# Mutating a nanobody against a DUF2442 domain-containing protein

The target is a bacterial DUF2442 domain-containing protein.

Target sequence: MNPRVQKVKPLDNFKLLVVFENGEERIFDVAPYLDKGVFTELRALNVFNSAHVAGGTVQWGNEADLCPDTLFEDSVPYKKQTI

Starting nanobody, numbered sequentially along the chain: QVQLQESGGGLVMTGGSLRLSCAVSGRTLSIDIMAWFRQAPGKEREFVSGMNFRYDITYSADSVKDRFTISRDKTKNTVYLQMNSLKPEDTAVYYCAAGDDDVSLFDWPNIDFDYWGQGTQVTVSS

Co-folded model of the target and the binder:
Amino acid sequence: MNPRVQKVKPLDNFKLLVVFENGEERIFDVAPYLDKGVFTELRALNVFNSAHVAGGTVQWGNEADLCPDTLFEDSVPYKKQTI
Amino acid sequence: QVQLQESGGGLVMTGGSLRLSCAVSGRTLSIDIMAWFRQAPGKEREFVSGMNFRYDITYSADSVKDRFTISRDKTKNTVYLQMNSLKPEDTAVYYCAAGDDDVSLFDWPNIDFDYWGQGTQVTVSS
Repeated sequence: MNPRVQKVKPLDNFKLLVVFENGEERIFDVAPYLDKGVFTELRALNVFNSAHVAGGTVQWGNEADLCPDTLFEDSVPYKKQTI
Repeated sequence: QVQLQESGGGLVMTGGSLRLSCAVSGRTLSIDIMAWFRQAPGKEREFVSGMNFRYDITYSADSVKDRFTISRDKTKNTVYLQMNSLKPEDTAVYYCAAGDDDVSLFDWPNIDFDYWGQGTQVTVSS
């Protein structure tokens, strides 16, 4: 089972920094969703910047949310490879 | 060692624009993240805008988010700060900072950057 969202921070250019319950930090690109249904409202930065954790996923102030599996599976790891 | 050199500061009228540059010299392979800070007289240094090069992420403080844009020249490890719609409260010395990406991106103002420039003065007159 994919981990649930623990923390989220909206970044510039419609990206999210997401911390999952397993400790992974991942970057999710919202831009591909901005022409789809309720997500079109996220083009307004005040709405996009309202991103917060709800129900183990990310929700915005307009009540749009993402599937937690989509958030995990379609994000890229933000990882430091210490050598 | 790494050296940071800011440029592009100066005097500008309210509503005007400036573009700051920060050039990195030395061991550029260790630099993954750069940021702009500013300090007005008698105030604490504050975060303005930052960029993580590895993941192509930017983040800007709320006070400047719709007016300032950070960008970079990938061939030169140089970042720019495009400052539009300038206000007198933007008057400050602007500092460039740089480091590697072994840091959390949740709290940009508190990232402990390894290298700092000497600053460039921006003065916005009414």

All structures here are computed models, and all binding outcomes are predictions drawn from them rather than measurements.

## Asn52→Ile

Asn52→Ile, in the binder's CDR2, is predicted to leave binding about as it is. A polar amide gives way to a branched hydrocarbon, but neither design can be placed reliably on the target, so there are no contacts to compare. The starting design remains the parent, the design on which the next mutant is built.

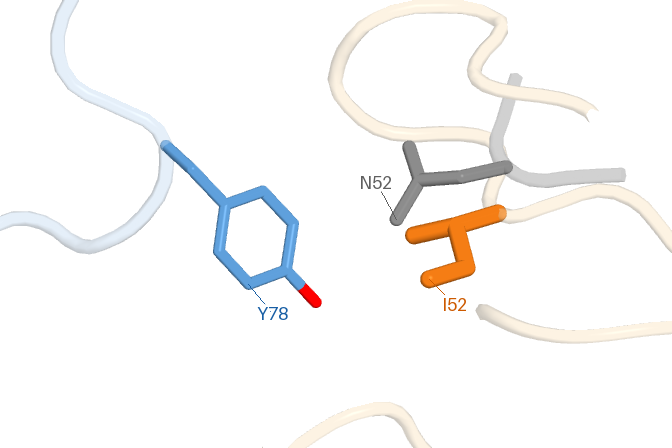
Asn52→Ile near target Tyr78, with the old side chain in gray, the new one in orange and the target in blue. These views use one predicted model apiece and draw its polar contacts as dashes; the text follows the consensus of the predictions, so the two can differ.

## Ile57→Val/Phe106→Tyr

With Ile57→Val/Phe106→Tyr, predicted affinity rises. The binder now takes up a defined position: Val57 in CDR2 rests against target Ile27, and Tyr106 in CDR3 lies across target strand residues Lys7, Val8, Lys9, Leu17 and Val19. Aliphatic side chains and the hydrocarbon stems of lysines make a suitable bed for a ring, although this mutant cannot divide the credit between its mutations. Both are carried forward.

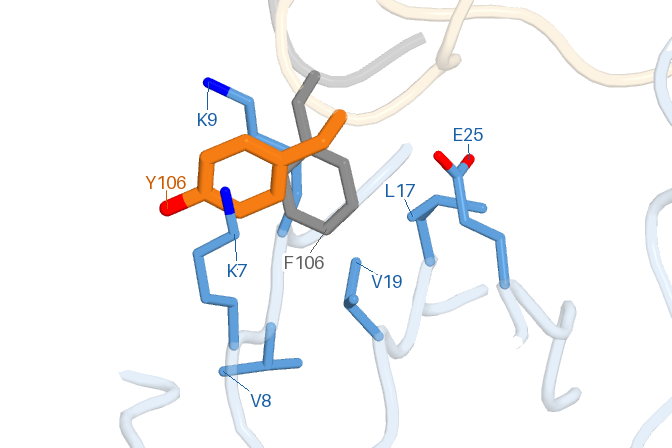
Phe106→Tyr with target Lys7, Val8, Lys9, Leu17, Val19 and Glu25.

## Tyr55→His

For the Tyr55→His mutant, binding is expected to deteriorate sharply. In the parent, this CDR2 tyrosine sits against target Ile27 and Tyr78 and hydrogen-bonds to the target backbone at Lys79. The mutant has no dependable placement, perhaps because the smaller, more polar histidine neither covers the same surface nor reaches as far. Tyr55 stays.

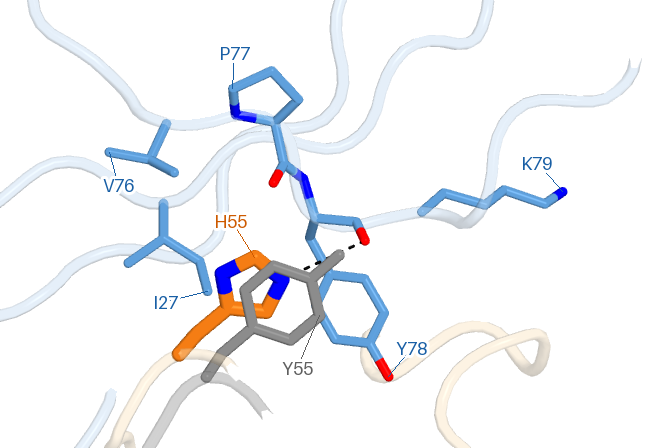
Tyr55→His with target Ile27 and Val76 through Lys79.

## Asp102→Ile

The predicted outcome of Asp102→Ile is a large loss of binding. Asp102, in CDR3, only grazes target Lys80 and Gln81, yet the mutant no longer settles on the target. Losing a negative charge near a lysine could matter, but such faint contacts do not explain so large an effect. The parent is kept.

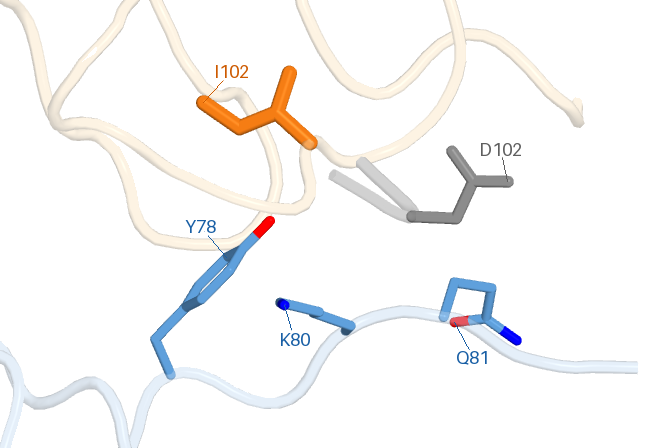
Asp102→Ile, laid onto the parent's pose, with target Tyr78, Lys80 and Gln81.

## Tyr55→Phe

What Tyr55→Phe does to predicted binding is weaken it greatly. Phenylalanine keeps the ring that meets target Ile27 and Tyr78, but its side chain cannot hydrogen-bond to the backbone of target Lys79, and the binder's position becomes uncertain. Since only the hydroxyl is removed, that group appears to be an important anchor. The mutation is dropped.

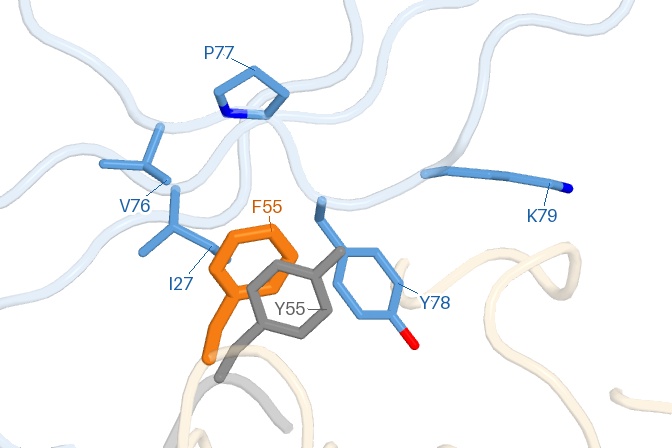
Tyr55→Phe with target Ile27 and Val76 through Lys79.

## Asn52→Glu

With Asn52→Glu, the computed affinity for the target rises. Asparagine only brushes target Tyr78, whereas glutamate, longer by a methylene, lies against it. Elsewhere, binder Tyr59 gains a hydrogen bond to target Lys9, and the backbone of binder Asp101 loses one to target Tyr78. The benefit may come from both the longer reach and this rearrangement. The mutant becomes the parent.

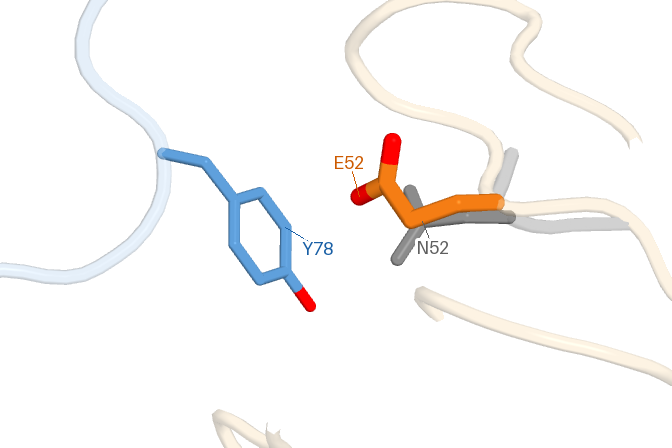
Asn52→Glu beside target Tyr78.

## Asp32→Ala

For the Asp32→Ala mutant, modeled binding improves. Neither residue at this CDR1 position makes a lasting contact with the target. The changes appear in CDR2, where Arg54 gains hydrogen bonds to the backbone of target Pro77 and Tyr78, and Val57 meets target Lys15. The effect is presumably indirect: removing a carboxylate may free the neighboring loop to sit differently. Ala32 is carried forward.

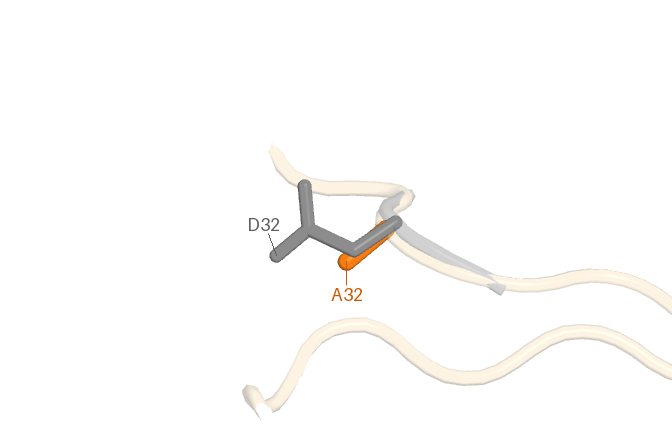
Asp32→Ala, with no target residue close enough to be drawn.

## Trp108→Glu

The outcome of Trp108→Glu is a large predicted loss of engagement. In the parent, this CDR3 tryptophan covers target Leu11 while its backbone hydrogen-bonds to target Lys9. The mutant cannot be positioned with confidence, and a charged carboxylate is probably a poor substitute for a broad ring beside leucine. Trp108 stays.

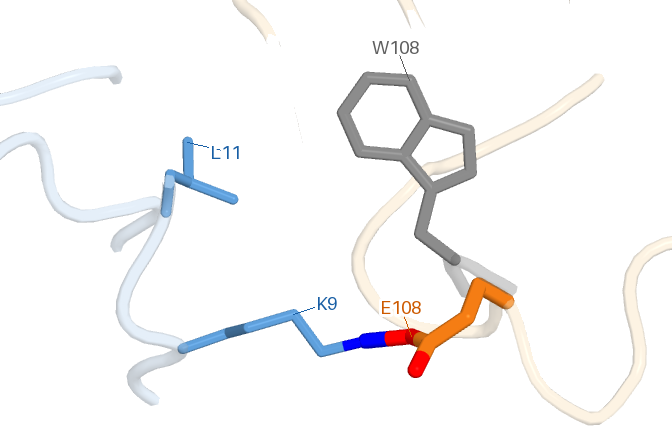
Trp108→Glu with target Lys9 and Leu11.

## Trp108→Leu

Trp108→Leu is predicted to weaken binding greatly. Leucine holds neither the contact with target Leu11 nor the backbone hydrogen bond to target Lys9. Taken with the glutamate mutant, this suggests that hydrophobicity alone is insufficient and that the size or flat shape of the indole matters. The parent is unchanged.

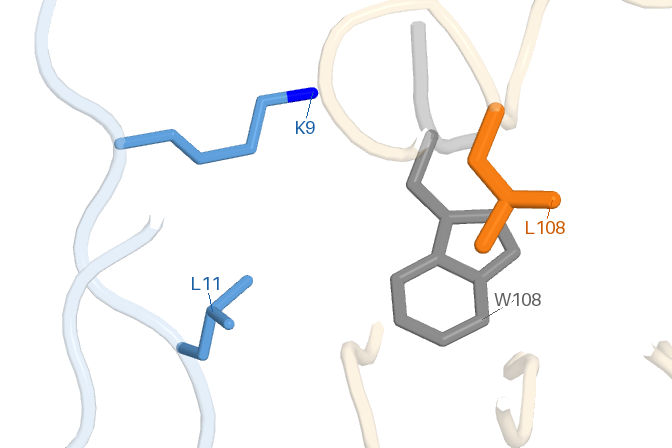
Trp108→Leu with target Lys9 and Leu11.

## Leu105→Trp/Trp108→Leu

With Leu105→Trp/Trp108→Leu, predicted affinity falls steeply. The parent's Leu105, in CDR3, nestles against target Leu17 and Tyr78, with its backbone hydrogen-bonded to target Glu25. Exchanging the leucine and tryptophan leaves no well-defined complex. Because Trp108→Leu is already damaging alone, the effect of Trp105 cannot be separated out. Neither mutation is kept.

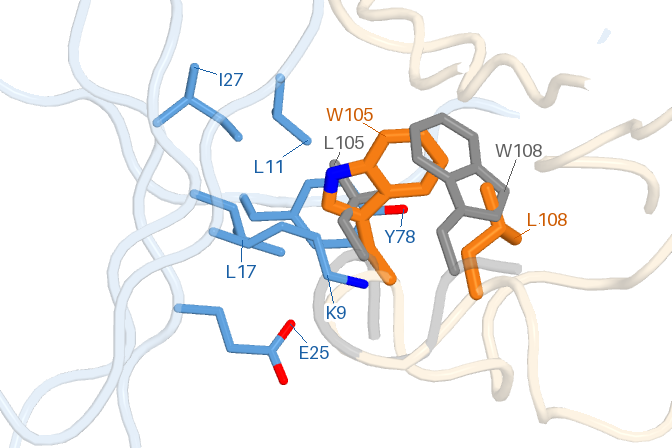
Leu105→Trp/Trp108→Leu with target Lys9, Leu11, Leu17, Glu25, Ile27 and Tyr78.

## Ser104→Asn

For the Ser104→Asn mutant, binding is expected to deteriorate badly. Ser104 in CDR3 hydrogen-bonds to target Glu25, whereas asparagine only skims target Glu25 and Lys80. Binder Arg54 also shifts its bonding from the target backbone at Pro77 and Tyr78 to Lys79, and binder Val57 leaves target Lys15. An amide can donate hydrogen bonds too, so the short hydroxyl probably has the better geometry. Ser104 stays.

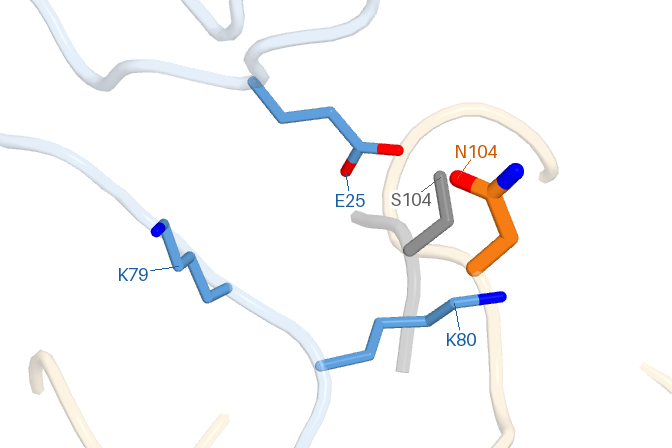
Ser104→Asn with target Glu25, Lys79 and Lys80.

## Thr58→Asn

The computed outcome of Thr58→Asn is a large loss of binding. Thr58 in CDR2 holds target Asp12 through both backbone pairing and a side-chain hydrogen bond. Asparagine keeps the pairing and the contact but loses the side-chain bond, suggesting that the hydroxyl is particularly well placed.

Binder Tyr55 gains a bond to the backbone of target Lys79, but binder Arg54 lets go of target Pro77 and Tyr78, and binder Val57 of target Lys15. The parent is retained.

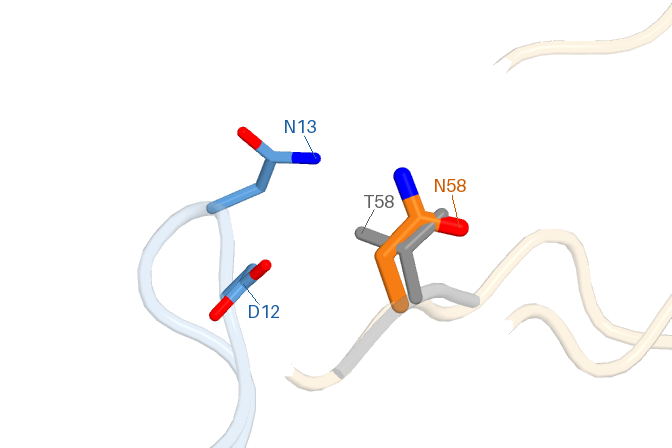
Thr58→Asn with target Asp12 and Asn13.

## Glu52→Met

What Glu52→Met does to modeled binding is weaken it severely. Methionine still lies against target Tyr78, so that contact does not explain the result. Binder Arg54 moves from the target backbone at Pro77 and Tyr78 to Lys79, and binder Tyr55 loses target Ile27. New contacts, from binder Asp101 to target Lys80 and from the binder's Leu105 backbone to target Tyr78, do not compensate. Glutamate may help organize CDR2 through its charge, and it is kept.

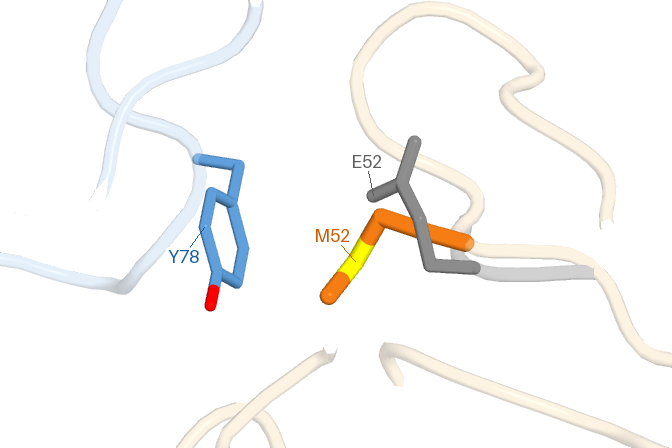
Glu52→Met beside target Tyr78.

## Tyr55→Trp/Thr58→Asn

With Tyr55→Trp/Thr58→Asn, expected affinity falls sharply. In this parent, Tyr55 contacts target Ile27, Val76, Pro77 and Tyr78 and hydrogen-bonds to the Pro77 backbone, while Thr58 grips target Asp12. The mutant finds no reliable position. Tryptophan is bulkier than tyrosine and lacks its hydroxyl, but Thr58→Asn is harmful alone, so the loss cannot be assigned to Trp55. Both mutations are dropped.

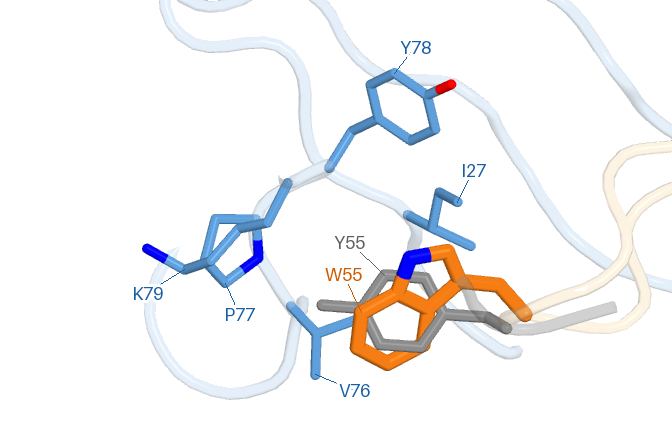
Tyr55→Trp with target Ile27 and Val76 through Lys79.

## Leu105→Pro

For the Leu105→Pro mutant, predicted binding deteriorates greatly, and the model yields no settled complex. Proline has no backbone NH to donate to target Glu25 and less reach toward target Leu17 and Tyr78. It also restricts the shape of the loop. Any of these could account for the loss, and Leu105 stays.

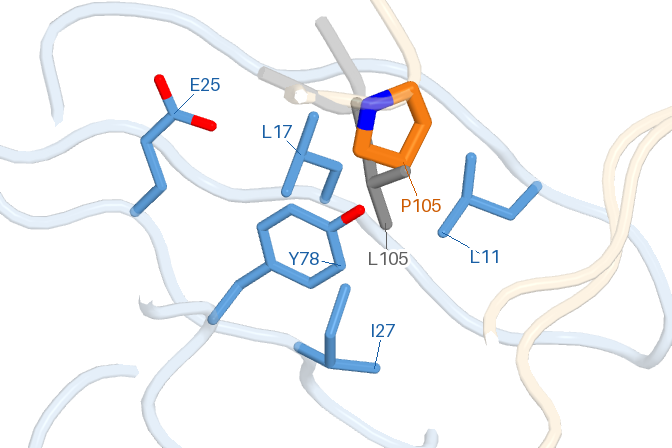
Leu105→Pro with target Leu11, Leu17, Glu25, Ile27 and Tyr78.

## Asp102→Ile

In the current parent, the predicted outcome of Asp102→Ile is improved binding. Aspartate here only grazes target Tyr78 and Lys79, whereas isoleucine fits against both, plausibly matching the ring and the lysine's hydrocarbon stem. In exchange, binder Tyr106 loses target Val19, and binder Trp108 loses target Leu11.

The same mutation is strongly unfavorable in the earlier parent, which lacks Glu52 and Ala32, so its value depends on the surrounding sequence. This mutant becomes the parent.

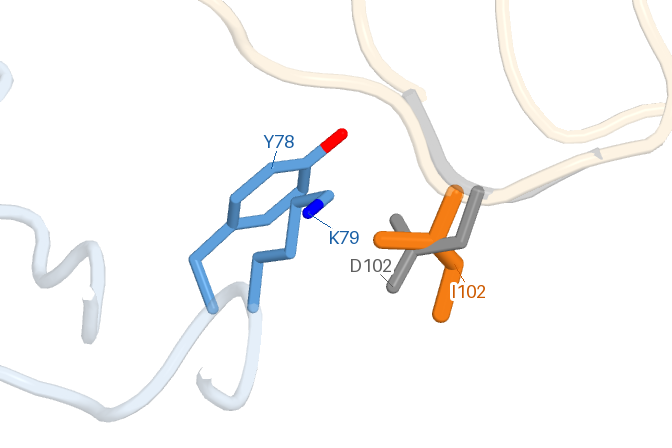
Asp102→Ile with target Tyr78 and Lys79.

## Tyr106→Phe

Tyr106→Phe is predicted to weaken binding greatly. Tyrosine lies over target Lys7, Val8 and Lys9, and phenylalanine additionally reaches target Leu17, Val18 and Val19. The binder's Trp108 backbone gains a bond to target Lys9. However, binder Tyr59 loses its bond to that lysine, binder Val57 leaves target Lys15, and binder Arg54 switches from the backbone of target Tyr78 to Lys79.

Broader contact at one position can thus accompany a poorer interface overall. This reversal isolates the hydroxyl, which may keep the ring in a position compatible with the CDR2 contacts. Tyr106 stays.

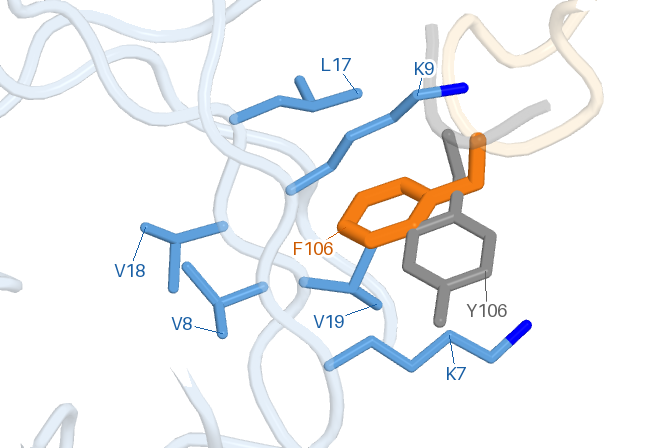
Tyr106→Phe with target Lys7 through Lys9 and Leu17 through Val19.

## Tyr55→Asp

With Tyr55→Asp, computed affinity falls steeply, and the binder has no clear placement. A short, charged side chain is unlikely to cover target Ile27, Val76, Pro77 and Tyr78, and it cannot donate a hydrogen bond to the Pro77 backbone. As with histidine and phenylalanine, the result suggests that ring and hydroxyl are needed together. The parent is kept.

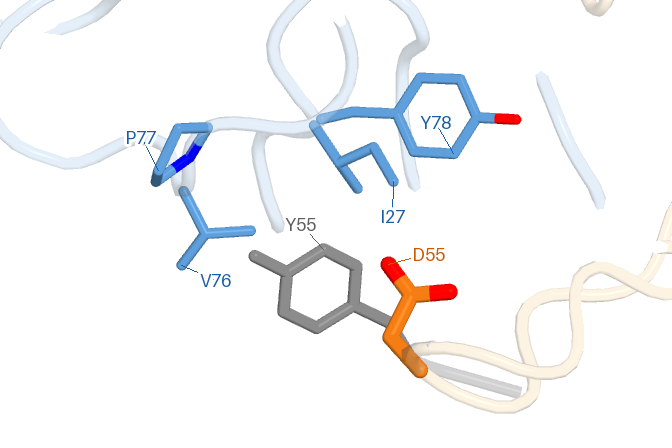
Tyr55→Asp, laid onto the parent's pose, with target Ile27, Val76, Pro77 and Tyr78.

## Tyr59→Val

For the Tyr59→Val mutant, binding is expected to deteriorate severely. Tyr59 in CDR2 lies along target Lys9 and Leu11, hydrogen-bonds to that lysine, and bonds through its backbone to target Asp12. With valine the complex becomes ill-defined, probably because the small side chain supplies neither the ring's surface nor its polar tip. Tyr59 stays.

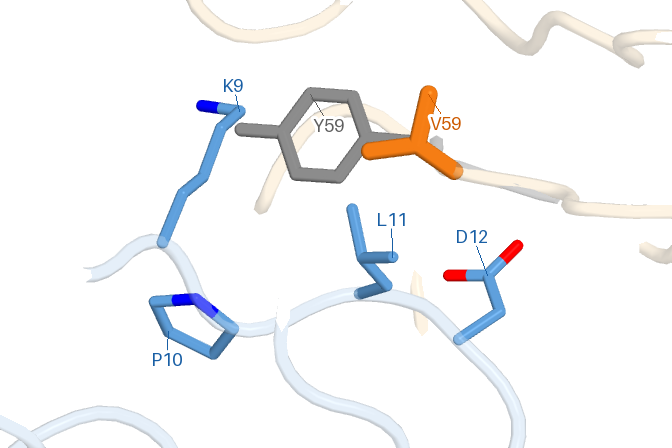
Tyr59→Val with target Lys9, Pro10, Leu11 and Asp12.

## The final design and what the target asks of a binder

The best design carries Asp32→Ala/Asn52→Glu/Ile57→Val/Asp102→Ile/Phe106→Tyr. It is predicted to bind far better than the starting nanobody, and its interface is modeled with confidence.

Final sequence: QVQLQESGGGLVMTGGSLRLSCAVSGRTLSIAIMAWFRQAPGKEREFVSGMEFRYDVTYSADSVKDRFTISRDKTKNTVYLQMNSLKPEDTAVYYCAAGDDIVSLYDWPNIDFDYWGQGTQVTVSS

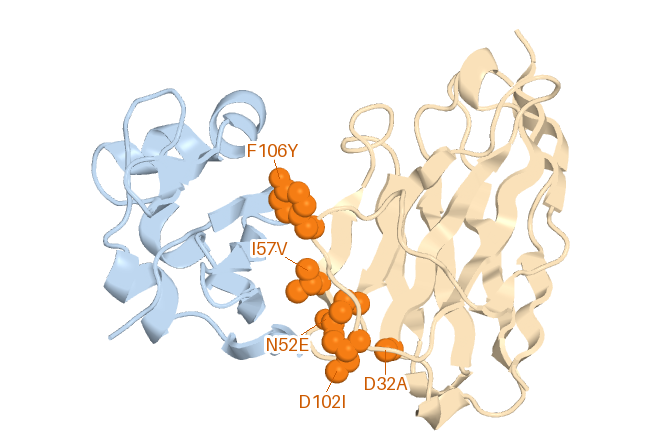
The whole final complex, with the target in pale blue, the binder in pale orange and the side chains that differ from the start as orange spheres.

The predictions favor a binder that covers the target's strands with CDR2 and CDR3. They favor tyrosine at three binder positions: 55, against target Ile27 and Val76 through Tyr78; 59, along target Lys9 and Leu11; and 106, over target Lys7 through Lys9. Around target Tyr78, they favor the binder's aliphatic Leu105, a glutamate at 52 and, once Glu52 and Ala32 are present, isoleucine at 102. Binder Val57 adds nonpolar contact with target Leu11, Lys15 and Ile27, though its contribution is never isolated.

In the models, the target's carboxylates are best met by short hydroxyl side chains: binder Thr58 for target Asp12, and binder Ser104 for target Glu25. The binder's framework reinforces the hold on Asp12 through hydrogen bonds from Ser60 and a salt bridge from Lys65. Binder Arg54 bonds to the backbone of target Tyr78, a contact that several unfavorable mutants lose.

The predictions argue against removing the binder's hydroxyl at 55 or 106, shrinking Tyr59, replacing Thr58 or Ser104 with asparagine, and putting methionine at 52 or proline at 105. They also favor keeping Trp108, although its replacements are tested only before it loses contact with target Leu11.